# Shaping a nanobody against a HEAT repeat protein

A methionine on a helix lies at the middle of this binding site, on a HEAT repeat domain-containing protein from Sordariales. The binder is a nanobody. All structures and binding effects described here are computed, and none has been measured.

Target sequence: MALLRDEDSNVRTAALKVLQAQSSLSDERLTAVMALLRDEHWLVRTDASKVLQAQSSLSDERLTAVMALLRDEDSNVRTAALKVLQAQSSLSDERLTAVMALLTDEDSSTLKSQTTWQRFY

Starting nanobody: QVQLQESGGGLVQPGGSLRLSCAASGRTFGISVMGWFRQAPGKGREFVASIGPRSGSTDYTDSVKGRFTISRDNAKNTMYLQMNNLKPEDTATYYCARLDRIPGASGYTLTIHWGQGTQVTVSS

Residues are numbered sequentially along each chain, without an antibody numbering scheme. The methionine is target M100, initially surrounded by binder V33, F37, F47, S50 and L99. Of the nanobody's binding loops, CDR2 faces target D93 and T97, while CDR3 reaches target Q86 and the stretch from L111 to Q114. Each variant is built on the best design so far, called the baseline, and compared with it.

## CDR2 and the helix around target M100

P53R replaces a CDR2 proline that rests against target D93. Applied to the starting nanobody, it yields a binder predicted to be about equivalent, so the baseline stands.

The backbones of binder residues 53 to 55 now hydrogen-bond to target D93, but binder R54 loses its salt bridge to that aspartate. One polar arrangement seems to substitute for another.

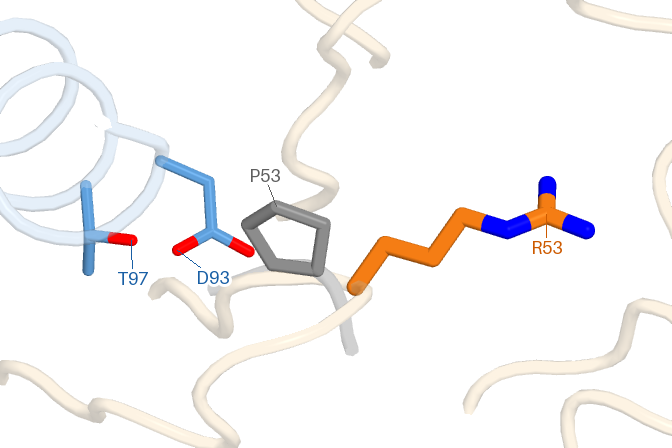
P53R beside target D93 and T97, with the old side chain in gray, the new one in orange and target residues in blue. Dashes in these pictures mark polar contacts in a single prediction; a bond that most other predictions lack is treated as absent in the text.

S50T/S57T adds a methyl group to each of two CDR2 serines. Binder S50 touches target M100 and hydrogen-bonds to the backbone of T97, while binder S57 only grazes target E94 and T97. The prediction is that the pair strengthens binding, and it becomes the baseline.

Binder T50 lies against target T97 and M100, and binder A97 takes over from L99 in touching the methionine. Binder T57 stays peripheral. A snugger fit around the methionine is plausible, although neither replacement is tested alone.

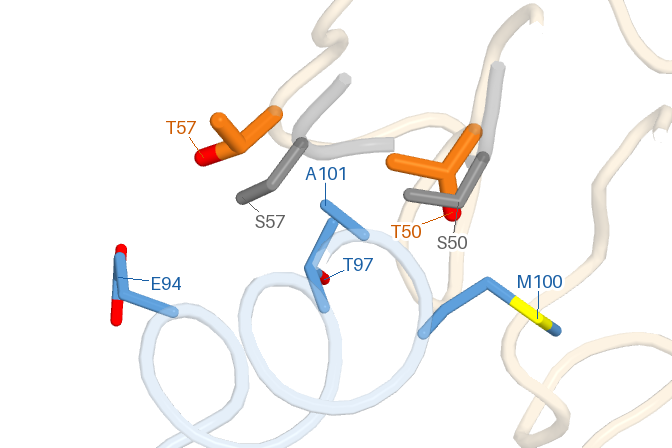
S50T/S57T with target E94, T97, M100 and A101.

T50S/T111I removes that methyl from binder T50, beside target T97 and M100, and replaces a CDR3 threonine that skims target L111. This variant is expected to bind the target worse, and it is set aside.

The new isoleucine meets target K112, but the serine no longer reaches target T97, and binder A97 parts from the methionine. Looser packing there may be the cost, though the isoleucine could also contribute.

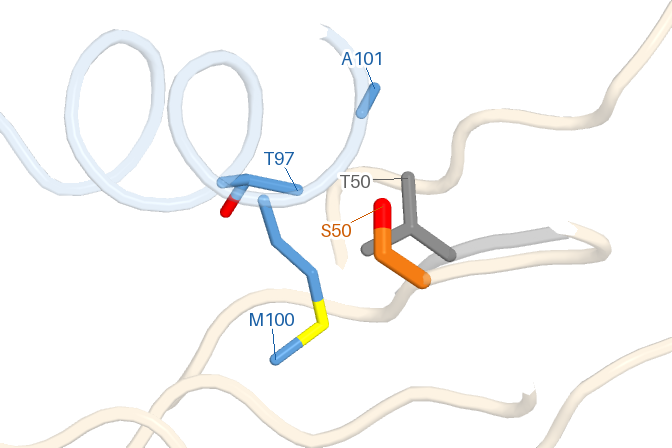
T50S with target T97, M100 and A101.

## CDR3, CDR2 and the loops flanking the helix

T111S changes only that CDR3 threonine, with its slight contact to target L111. If you make this replacement, predicted binding stays put, and the baseline keeps threonine.

The serine hydrogen-bonds to the backbone of target K112, as does the backbone of binder I112. Binder R101 switches its hydrogen bond from target L91 to Q88. New hydrogen bonds may bring little when they merely replace bonds to water.

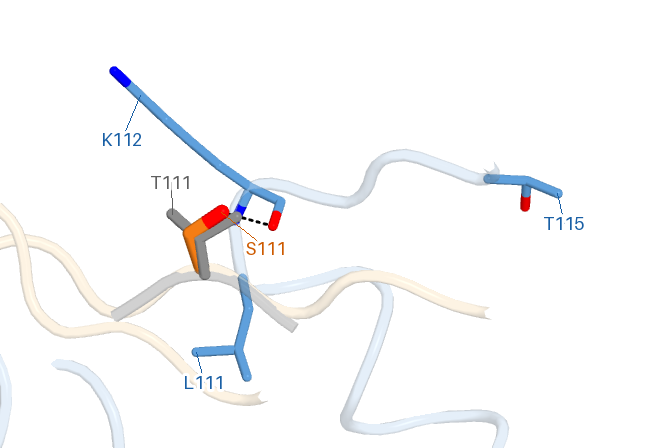
T111S with target L111, K112 and T115.

P53Y/R101K replaces the proline beside target D93 and a CDR3 arginine that touches target L96 and hydrogen-bonds to the backbone of L91. In the model, the nanobody ends up binding about as well as before, and neither replacement is kept.

The pose shifts, and the tyrosine finds no lasting partner. The lysine preserves the arginine's contacts and adds a salt bridge to target D93, so a positive side chain of either kind appears to fit. Gains and losses along the helix may cancel.

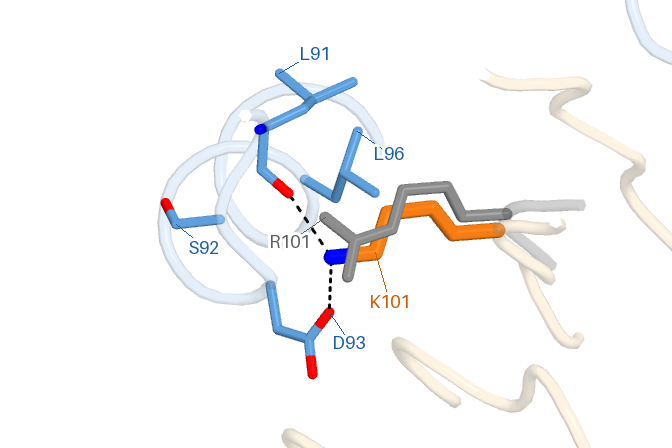
R101K with target L91, S92, D93 and L96.

G107L/L110Y enlarges two CDR3 residues. Binder G107 brushes target Q86 to Q88, while binder L110 leans on Q86 and hydrogen-bonds to it through its own backbone. The predicted direction for binding is downward, so the baseline stays.

The new leucine hardly engages the target. The tyrosine reaches target Q86, L91 and L96 but loses the backbone hydrogen bond, and the salt bridge from binder R54 also goes. The added bulk may disturb how the loop sits.

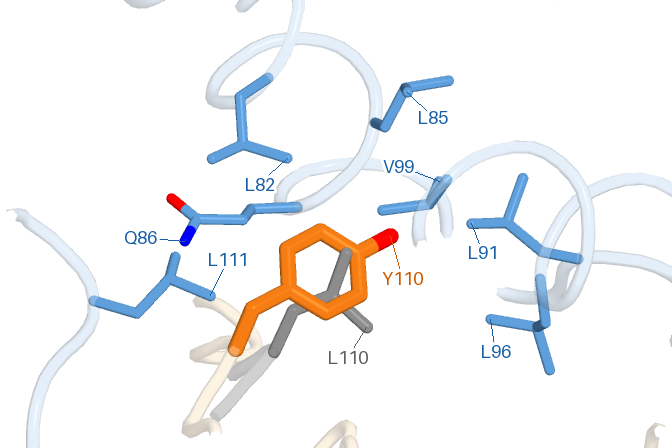
L110Y with target L82, L85, Q86, L91, L96, V99 and L111.

G52R/T111V alters a CDR2 glycine lightly touching target T97 and the CDR3 threonine near target L111. Together they yield a far looser binder in the prediction and are discarded.

No reliable pose emerges, so contacts cannot explain the result. Arginine may lack room where glycine sits close to the helix, whereas valine is about the size of threonine, but their effects are not separated.

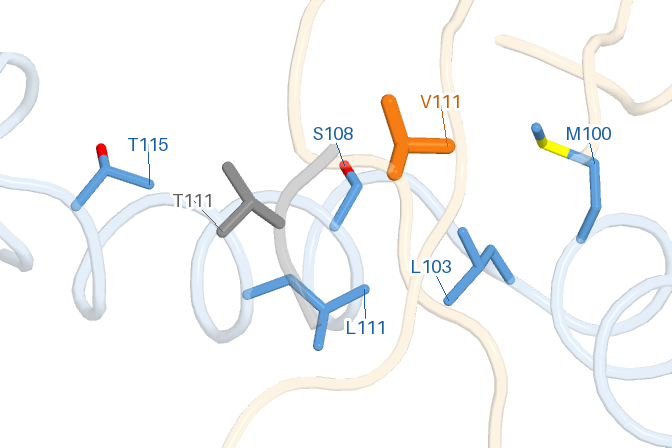
T111V, laid onto the earlier design's pose, with target M100, L103, S108, L111 and T115.

T50A/A97Y shrinks binder T50 in CDR2, which touches target T97 and M100, and enlarges binder A97 at the base of CDR3, also against M100. The expectation is that this weakens binding greatly, and the baseline is unchanged.

The complex cannot be modelled with confidence. A tyrosine could crowd the space that receives the methionine, while alanine could remove support from another side.

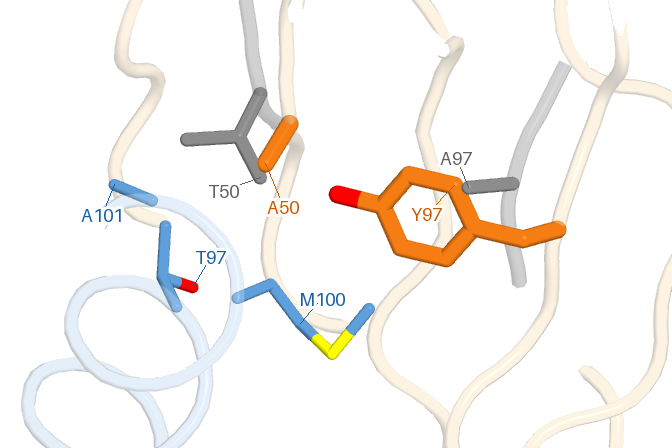
T50A/A97Y with target T97, M100 and A101.

## The target's stretch from Q86 to D93

Y108I replaces a CDR3 tyrosine that lies against target S89, hydrogen-bonds to its backbone, and pairs backbone to backbone with target Q86. This variant is predicted to bind the target better and becomes the baseline.

Isoleucine keeps the backbone pairing and settles against target Q86 and L91. Binder L99 gains contact with target L96 and M100, and binder R101 forms a salt bridge with target D93, although binder T50 leaves target T97. A compact, branched hydrocarbon probably suits the nonpolar side chain of target L91 and lets CDR3 seat more closely.

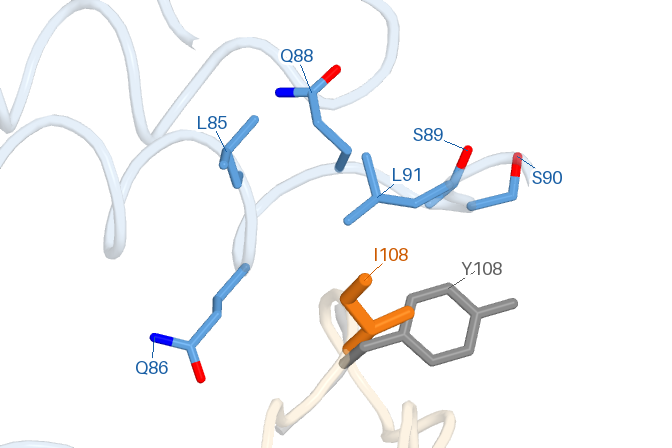
Y108I with target L85, Q86, Q88, S89, S90 and L91.

I51T/R54K changes CDR2, where binder I51 grazes target T97 and binder R54 forms a salt bridge with target D93. Make both replacements and computed binding holds roughly level, so neither is carried forward.

The threonine remains marginal and the lysine scarcely reaches the aspartate, while binder T57 and D59 gain contact with target T97 and A101, respectively. Those gains may offset the lost bridge, or it may matter little with binder R101 also near the aspartate.

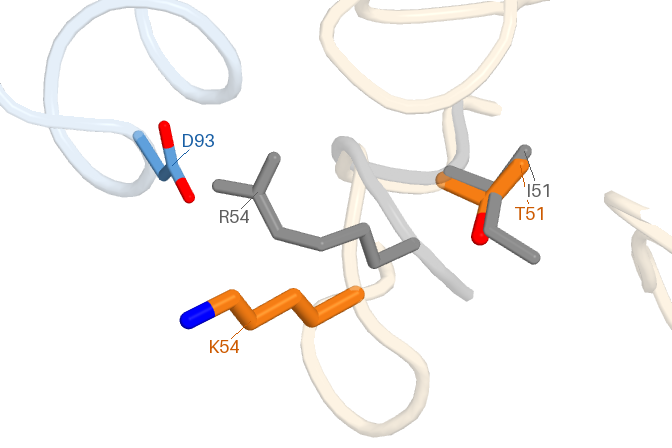
I51T/R54K with target D93.

## CDR3 between target Q86 and Q114

G104Q/H113Q puts glutamine at two CDR3 positions. Binder G104 has no persistent target contact, and binder H113 now only brushes target T115. With this pair, the nanobody ends up binding better in the model, giving a new baseline.

Binder Q113 and framework residue V2 both come to rest on target Q114, while binder Q104 stays free. The contacts point toward position 113, where a flexible amide may suit the polar target loop, but an indirect effect of position 104 remains possible.

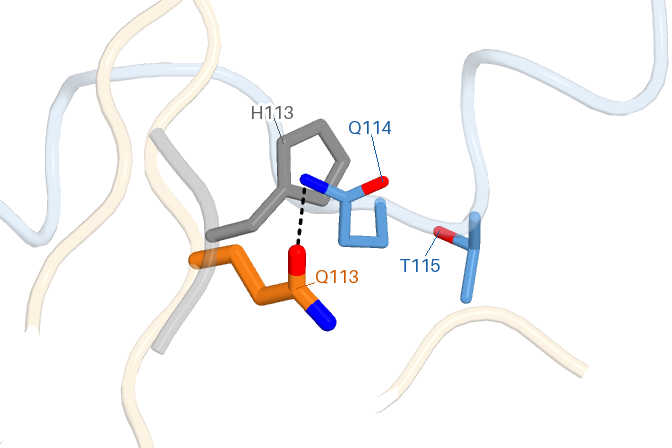
H113Q with target Q114 and T115.

L110M/Q113F replaces the binder leucine on target Q86 and the new glutamine on target Q114. Predicted binding heads sharply downward, and the variant is dropped.

The new methionine retains the leucine's contacts and also reaches target L85, L111 and K112, while phenylalanine touches target Q114 and T116. However, binder R45 loses a salt bridge to target D105, and binder V2 and L99 leave target Q114 and L96, respectively. Local gains may come at the expense of the wider fit.

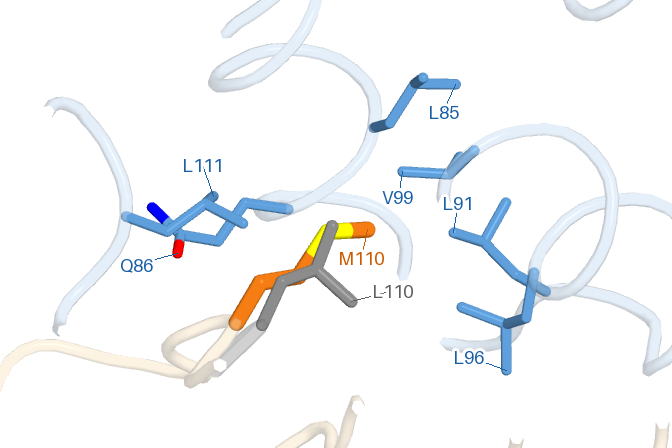
L110M with target L85, Q86, L91, L96, V99 and L111.

Q104R/L110Y changes the free CDR3 glutamine along with the leucine on target Q86. Applied to the baseline, it yields a much looser predicted binder and is not kept.

Arginine reaches target W117, and tyrosine spreads over target Q86, L91 and L96, exchanging the hydrogen bond to Q86 for one to the L91 backbone. Binder V2, L99 and R101 each lose some contact. The ring may displace its neighbors, though the arginine could share responsibility.

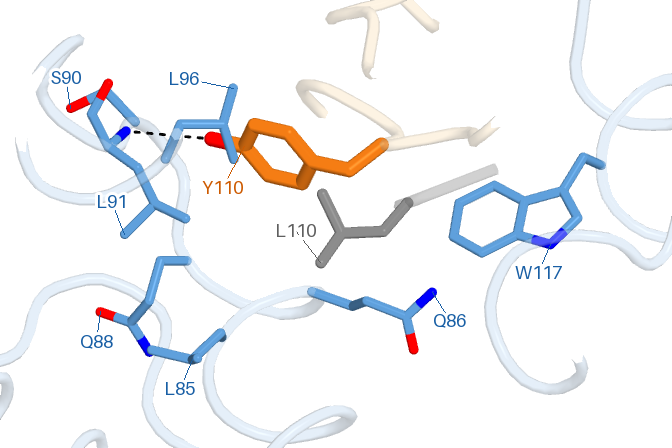
L110Y with target L85, Q86, Q88, S90, L91, L96 and W117.

T50S/I108Y restores two starting residues, replacing binder T50 on target M100 and binder I108 on target Q86 and L91. The calculation suggests that this weakens binding, so the baseline holds.

Serine still touches the methionine, but binder A97 again loses it, and binder V2 leaves target Q114. Tyrosine keeps the backbone pairing and lies on target S90 and L91. The result agrees with the earlier gain from Y108I, leaving the serine's share uncertain.

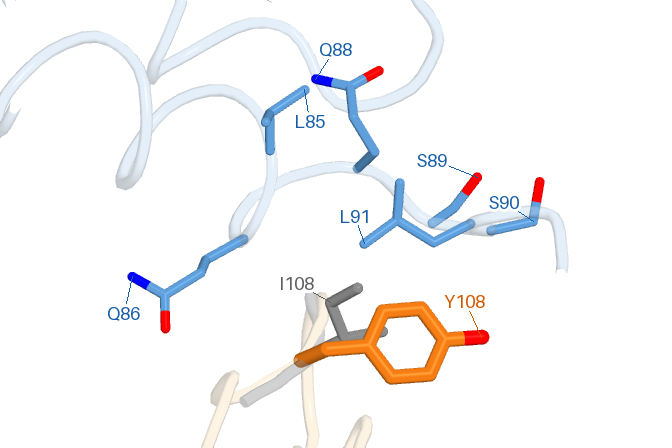
I108Y with target L85, Q86, Q88, S89, S90 and L91.

L110N exchanges the leucine on target Q86 for a polar residue of similar size. If you make this replacement alone, predicted binding goes down steeply, and leucine stays.

There is no dependable pose to inspect. Since the larger residues tried here reach target leucines, a reasonable inference is that the surroundings are nonpolar and poorly suited to an amide.

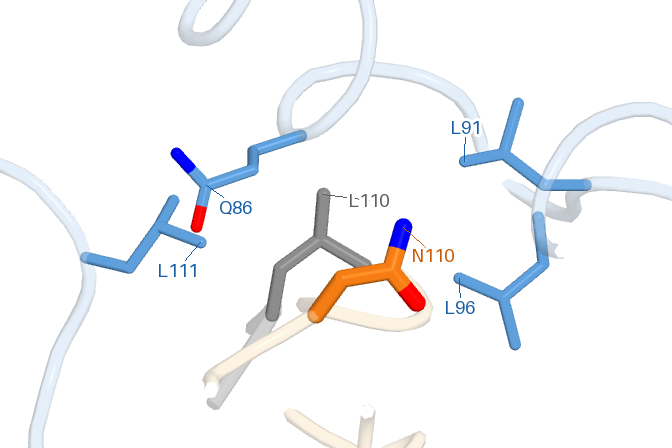
L110N, laid onto the earlier design's pose, with target Q86, L91, L96 and L111.

T109Y/L110Y places adjacent tyrosines in CDR3, where threonine touches target K112 and leucine touches target Q86. The nanobody ends up with far worse predicted binding, and the pair is rejected.

Binder Y109 keeps the threonine's contact, and binder Y110 again reaches target L91 and L96. Binder positions 108 and 110 both lose their backbone hydrogen bonds to target Q86, suggesting that the rings push the loop out of alignment.

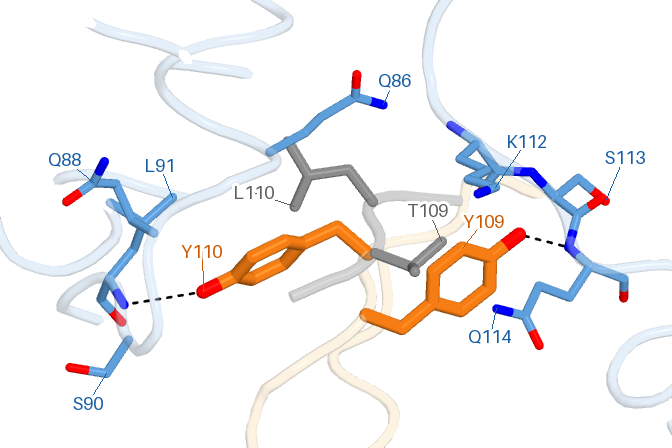
T109Y/L110Y with target Q86, Q88, S90, L91, K112, S113 and Q114.

## The whole interface

The best design carries S50T/S57T/G104Q/Y108I/H113Q. It is predicted to bind far better than the starting nanobody, with a confidently modelled interface.

Final sequence: QVQLQESGGGLVQPGGSLRLSCAASGRTFGISVMGWFRQAPGKGREFVATIGPRSGTTDYTDSVKGRFTISRDNAKNTMYLQMNNLKPEDTATYYCARLDRIPQASGITLTIQWGQGTQVTVSS

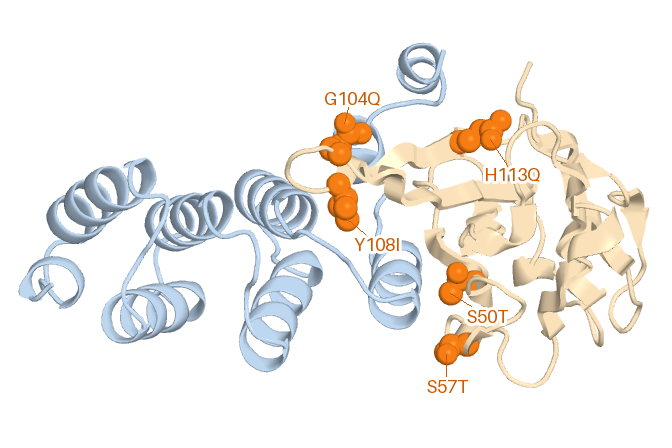
The final complex, with the target in pale blue, the binder in pale orange and side chains that differ from the start as orange spheres.

The predictions favor a close, largely nonpolar enclosure for target M100, built from binder V33, F37, T50, A97 and L99. Threonine at 50 and a small residue at 97 look preferable, though the evidence comes from paired replacements. Around this core, positive side chains meet acidic ones: binder R54 and R101 at target D93, and binder R45 at target D105. Binder positions 53 and 54 appear tolerant of change.

In CDR3, the predictions favor branched aliphatic residues, isoleucine at 108 and leucine at 110, with their backbone hydrogen bonds to target Q86 intact. They also favor glutamines at 104 and 113 as a pair, the latter against target Q114. Avoid replacing binder L110, since every variant that does so has weaker predicted binding, even when the new residue touches more of the target. Be similarly wary of bulky side chains at binder G52 and A97.